Researcher: A histidine sits in a loop between a helix and a strand at this site on an S24/S26 family peptidase from an unclassified Pseudarthrobacter.

The target sequence: MIMFARVSTYRPGPGSSGAPSDETVKRVLGLPGCLGIYYLLGKDNKSLSITLWGDEEALAGSKQQADKIRAETSAEQHMQILGVEEFEVLTQQLAD

The starting minibinder: SEEEREAEAALELFYEEMVAIDKSDLSAEEKLKKAKALEKKIQEAAKGMDGEHKEQAGYALSYIGVLQEKLEEEIEEEARQ

Computed backbone of the complex, before any changes:
């Protein structure tokens, strides 16, 4: 059950895809308690990483490694990190 | 505000400078020298920032740290050859 999310906001630099490598995605999914990731590209040269977590302990416990992965992604993909925010998930639903 | 716009512009410029160093044709040693100078510039600018902009300066310092680690490894590898 997804209960929490961490949202990282980036501004991709010139020539950046605005997306992580497959290896980065595997590293994130390998963190204890990580249930998933969305990586979104917006219209105004902005991208979002949304990582999903089963409980608050998993979210908090991932912080140190998530900070490191974010810095490495920023450097590898030449993206400016604009912010990092954490949320409790109030509703989750996917259509059939 | 004018102060917020100036901080945002400075942070964007720092990222542009970091990318330019990383992509340049300079040696690892020359890149490291430039990265260390830029790190000091970011640290000094961060003293005048607060709130979200101070956090964003911290993210820039994380990037420049990753770049420096990569360059230090390259220099060490070259020294072993």
């Amino acid at each position: 059950m997804i209960m929490f999310a961490r949202v990282s906001t980036y501004r991709p630099g010139p020539g950046s895809s605005g997306a992580p490598s497959d290896e980065t995605v595997k590293r994130v999914l390998g963190l204890p308690g990580c249930l998933g990731i969305y990586y979104l590209l917006g219209k105004d040269n902005k991208s979002l990483s949304i990582t999903l977590w089963g409980d608050e302990e998993a979210l908090a416990g991932s912080k140190q490694q998530a900070d490191k992965i974010r810095a490495e992604t920023s450097a590898e993909q030449h993206m400016q990190i604009l912010g990092v925010e954490e949320f409790e998930v109030l509703t989750q639903q996917l259509a059939d | 505000s004018e102060e917020e716009r100036e901080a945002e512009a400075a942070l964007e410029l720092f990222y542009e400078e970091m990318v330019a160093i990383d992509k340049s044709d300079l040696s690892a040693e020359e890149k490291l020298k430039k990265a260390k100078a830029l790190e000091k510039k970011i640290q000094e600018a961060a003293k005048g920032m607060d709130g979200e902009h101070k956090e964003q300066a911290g993210y820039a310092l994380s990037y420049i740290g990753v770049l420096q680690e990569k360059l230090e490894e390259e220099i060490e590898e070259e020294a072993r050859q």

How do they meet?

Modeller: The complexes are modelled, so every structure and binding outcome is a prediction, not a measurement. On binder helix 1, E12 forms a salt bridge with target R11, Y15 rests on target M79 and Q80, and V19 and K23 meet that histidine, H78. On binder helix 3, Q56 and Y59 lie along the target strand at I81 to V84, while Y63 and V66 cover the target helix around A75.

Researcher: What do V19P, Y59N and S62M do to the binder?

Modeller: Computed binding goes down sharply, and no reliable pose emerges. Proline probably disturbs helix 1, and asparagine lacks the ring that covers target I81, G83 and V84, but the mutations' effects cannot be separated.

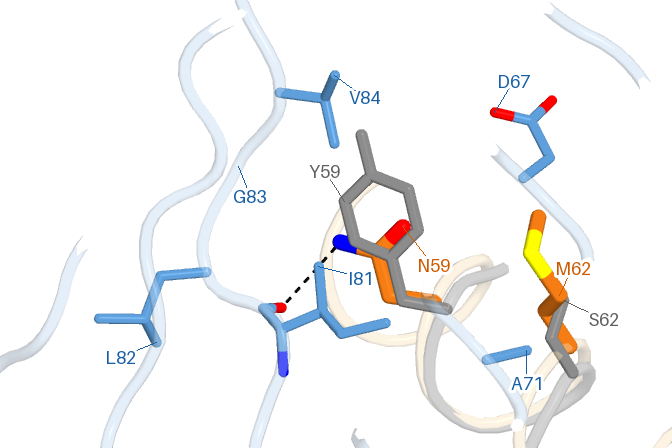
Y59N and S62M near target A71 and I81 to V84, with old side chains gray, new ones orange and target residues blue. The close-ups each come from a single predicted structure, whose polar contacts are dashed; a bond that most other predictions lack is treated as absent in the text.

Researcher: And E3Q, L13R and Y15H?

Modeller: They are predicted to be harmless, but bring no gain, so the baseline stays. Histidine keeps the tyrosine's packing and exchanges a hydrogen bond to the target backbone at I81 for bonds at H78 and Q80. The other positions make no lasting contact.

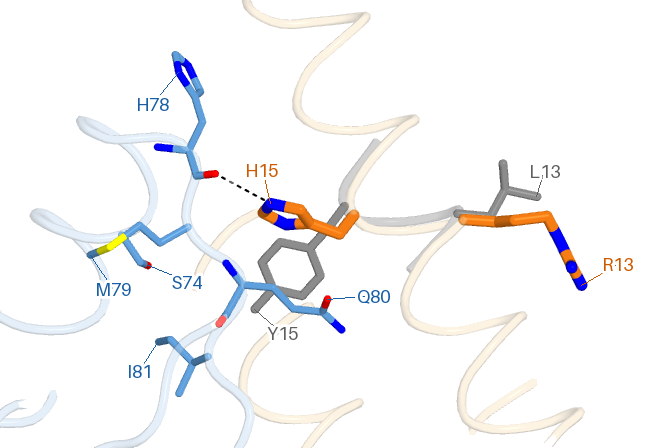
Y15H and L13R, with target H78 to I81.

Researcher: What about Y15D, Q56N and Y63V?

Modeller: This variant scores far above the start and becomes the baseline. Valine keeps target S74 and A75 and adds I81, suggesting that a compact nonpolar group fits between helix and strand. Asparagine retains the hydrogen bond to the target's L82 backbone, aspartate keeps only target Q80, and binder K23 gains a bond to the target's P14 backbone. No single mutation can take the credit.

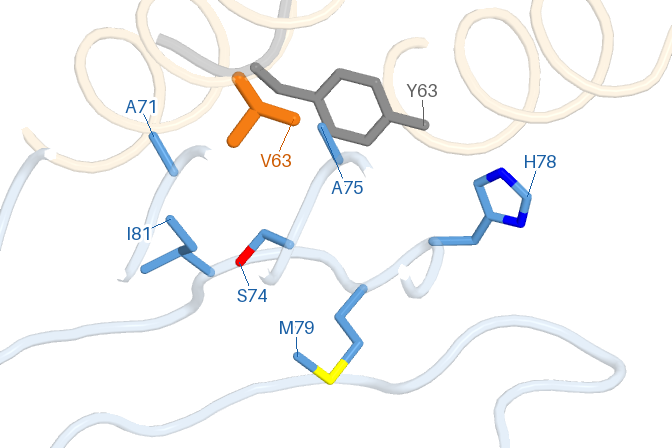
Y63V among target S74, A75 and I81.

Researcher: From there, L11F, D15E and V63A?

Modeller: Computed binding goes down. Alanine loses target I81 and only grazes the target helix, so it may be too small. Contacts at the other two positions are unchanged.

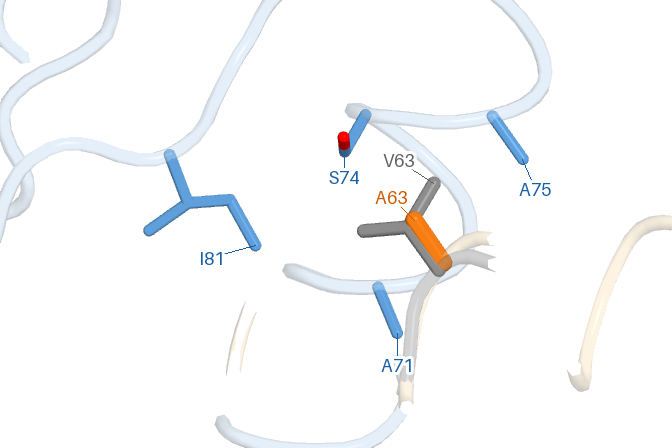
V63A beside target A71, S74, A75 and I81.

Researcher: How do N56L, S62R and V63P fare?

Modeller: They score below the baseline. Leucine touches target L82, but its side chain cannot hydrogen-bond to the backbone. Proline loses target I81, and arginine merely brushes target D67 and A71.

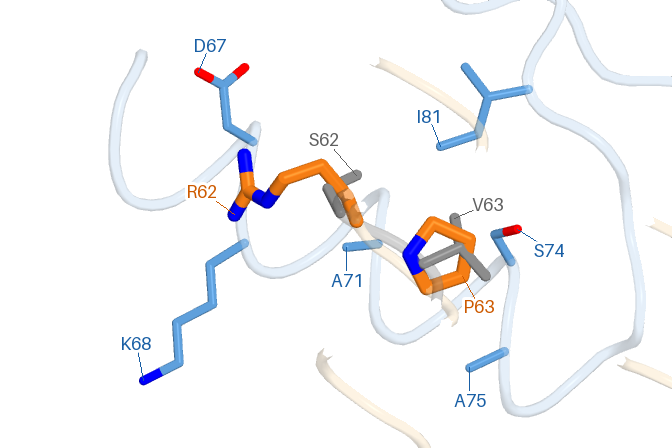
V63P and S62R near target D67, A71, A75 and I81.

Researcher: D15Q, V19A and E52I?

Modeller: Computed binding holds about level, and the baseline stands. Glutamine still meets target Q80, alanine still meets target H78, and position 52 stays peripheral. Binder K23 loses its backbone bond while binder D22 gains packing against the histidine, perhaps in compensation.

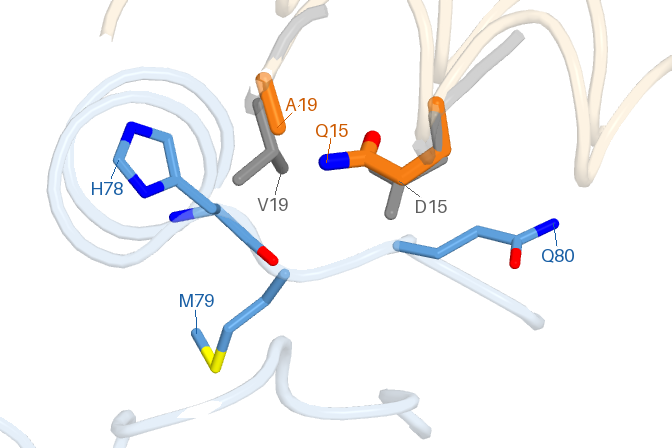
D15Q and V19A by target H78, M79 and Q80.

Researcher: What happens with E6R, V63P and L67F?

Modeller: The set is predicted to be very harmful. The binder shifts, losing contacts from helix 1 to target P14, H78 and Q80, and bringing its E52 near the like-charged target E85. Positions 6 and 67 have no stable target contact, so proline distorting helix 3 is one plausible cause.

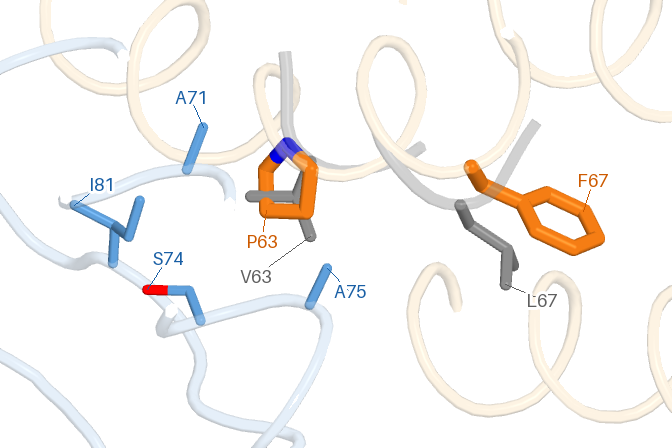
V63P and L67F, with target A71, S74, A75 and I81.

Researcher: And D22V, Y59K and V63I?

Modeller: Computed binding goes far down, leaving the binder's placement uncertain. Valine cannot make the aspartate's hydrogen bond to target H78, and charged, flexible lysine seems a poor substitute for a ring on a nonpolar stretch of strand.

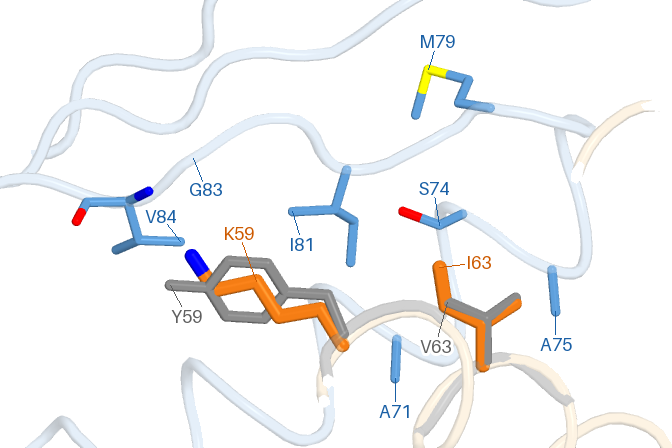
V63I and Y59K laid onto the baseline pose, near target A75, I81 and V84.

Researcher: D15M, N56F and Y59L?

Modeller: This variant scores far below the baseline, with no dependable pose. Phenylalanine removes the amide that bonds to target L82, and leucine, though nonpolar, may lack the flat face that suits target G83.

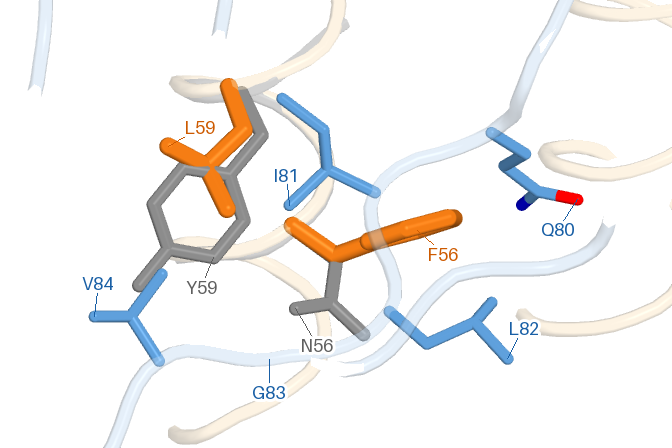
Y59L and N56F superimposed on the baseline pose, along target Q80 to V84.

Researcher: What of A28P, N56Q and V63Y?

Modeller: Together they are predicted to be strongly harmful, and no convincing complex forms. Two mutations restore starting residues, which fits a preference for shorter side chains there, but proline in binder helix 2 could also damage the fold.

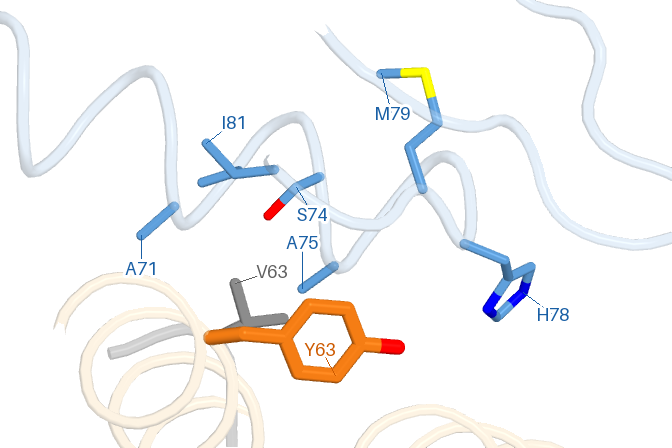
V63Y with target S74, A75, H78 and I81.

Researcher: E12P, K23V and V66I?

Modeller: Computed binding goes down. Proline gives up target R11, while valine loses the bond to target P14 and most contact with H78. Isoleucine keeps its predecessor's partners and binder Y59 gains strand contacts, so the losses on helix 1 are the likelier cause.

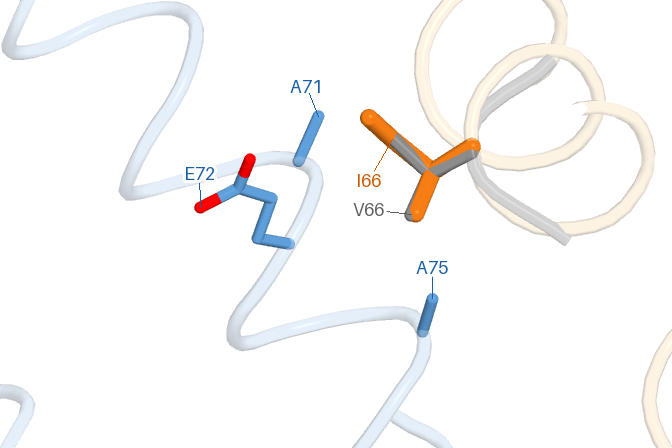
V66I against target A71, E72 and A75.

Researcher: How about L11I, E12Q and S62N?

Modeller: They score below the baseline, although binder Y59 gains a hydrogen bond to the target's V84 backbone. Neutral glutamine scarcely reaches target R11, suggesting that the negative charge matters. The other two positions remain marginal.

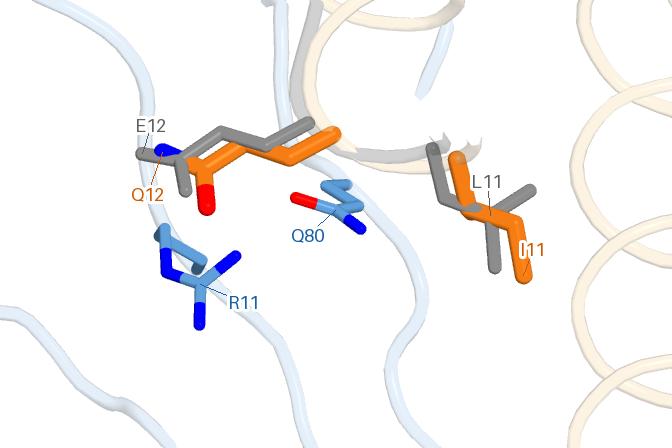
E12Q and L11I near target R11 and Q80.

Researcher: N56H, Y59W and S62F?

Modeller: These are predicted to be harmful. Tryptophan leaves target G83 and reaches D67 and R70, histidine drops the bond to target L82, and binder V63 loses target I81. New contacts from binder F62 and E55 apparently do not make up for that.

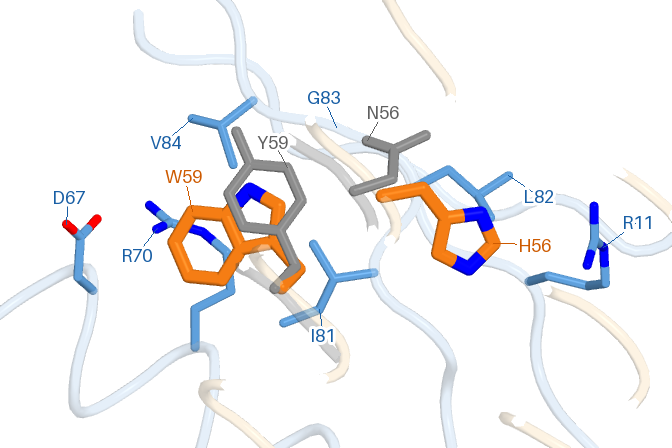
Y59W and N56H among target D67, R70 and I81 to V84.

Researcher: And K23F, Y59N and V66W?

Modeller: Computed binding goes down steeply, with no trustworthy pose. The ring at position 59 is gone again, phenylalanine cannot supply lysine's hydrogen bond, and tryptophan may crowd the target helix at A71 and A75.

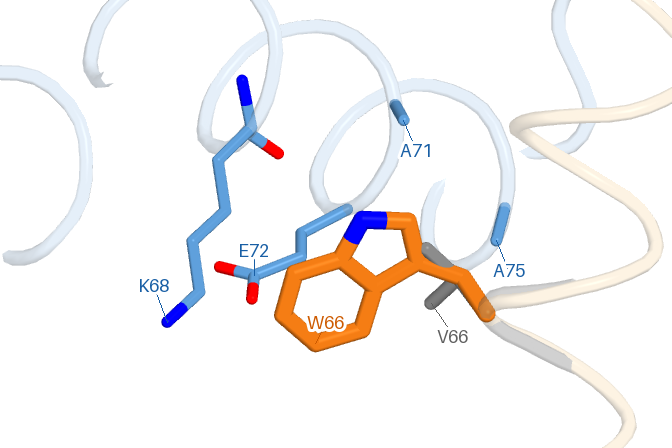
V66W placed on the baseline pose, beside target K68, A71, E72 and A75.

Researcher: What about E16D, K23M and S62A?

Modeller: Computed binding goes up, and all three carry forward. Aspartate makes a salt bridge with target R11 that the longer glutamate does not, a plausible source of the gain. Methionine stays against target H78 without the bond to P14, and alanine only skims target A71, as serine does.

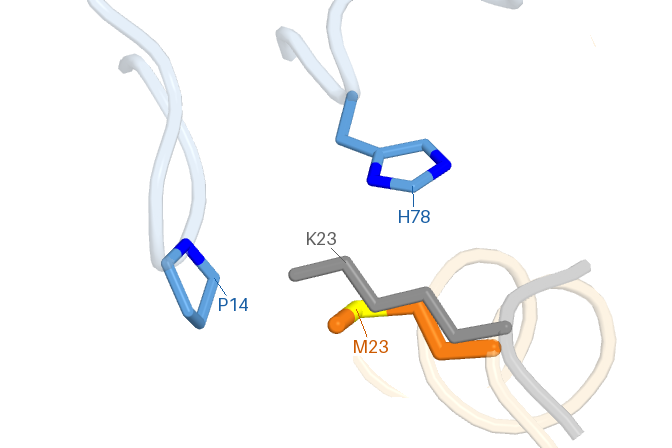
K23M with target P14 and H78.

Researcher: R5E, F14L and G51P?

Modeller: They are predicted to be helpful, and join the baseline. None of these positions holds a steady target contact before or after, so the contacts do not explain the gain.

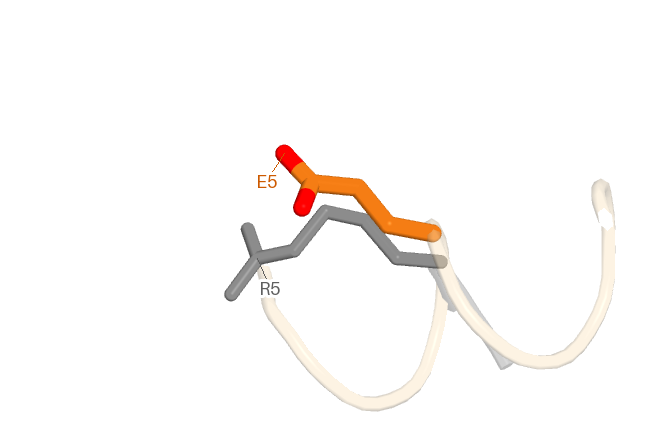
R5E, with no target residue near enough to draw.

Researcher: D15S, D22A and V63Q?

Modeller: The variant scores far below the baseline. Serine loses the salt bridge that binder D15 now makes with target R11, and alanine loses the hydrogen bond to target H78. Glutamine bonds to target S74 and the M79 backbone but gives up valine's packing on the helix. The added bonds appear not to cover the losses.

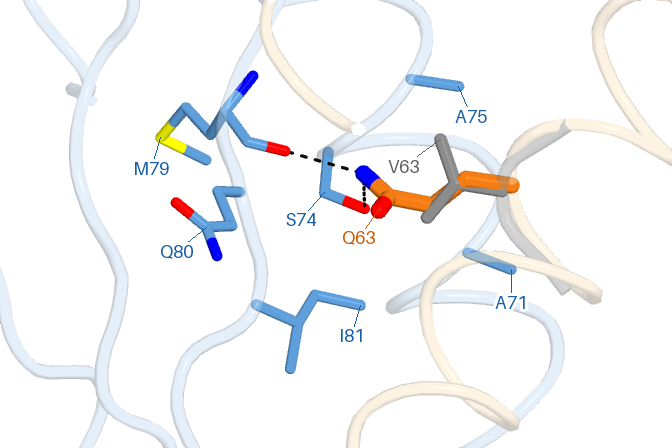
V63Q among target S74, A75, M79 and I81.

Researcher: Which design is best overall?

Modeller: The one carrying R5E, F14L, Y15D, E16D, K23M, G51P, Q56N, S62A and Y63V. It scores far above the start, with a confidently predicted interface.

Its sequence: SEEEEEAEAALELLDDEMVAIDMSDLSAEEKLKKAKALEKKIQEAAKGMDPEHKENAGYALAVIGVLQEKLEEEIEEEARQ

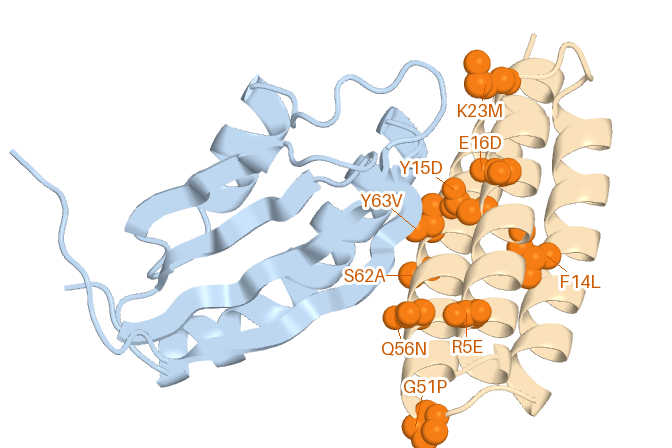
The whole final complex, target pale blue and binder pale orange, with side chains that differ from the start as orange spheres.

Researcher: So what does this target want from a binder?

Modeller: On binder helix 1, the predictions favor acidic E12, D15 and D16 around target R11, with V19, M23 and a hydrogen-bonding D22 against target H78. Positions 15 and 19 show some tolerance. On helix 3, they favor the short amide of N56 for the target's L82 backbone, the Y59 ring across target I81, G83 and V84, and compact valines at 63 and 66 against the target helix.

Because the mutations come in groups, each preference is an inference. Still, the predictions argue against replacing binder Y59, stripping the acids around target R11, putting proline at contacts such as 12 and 63, or crowding helix 3's binding face with extra aromatic rings.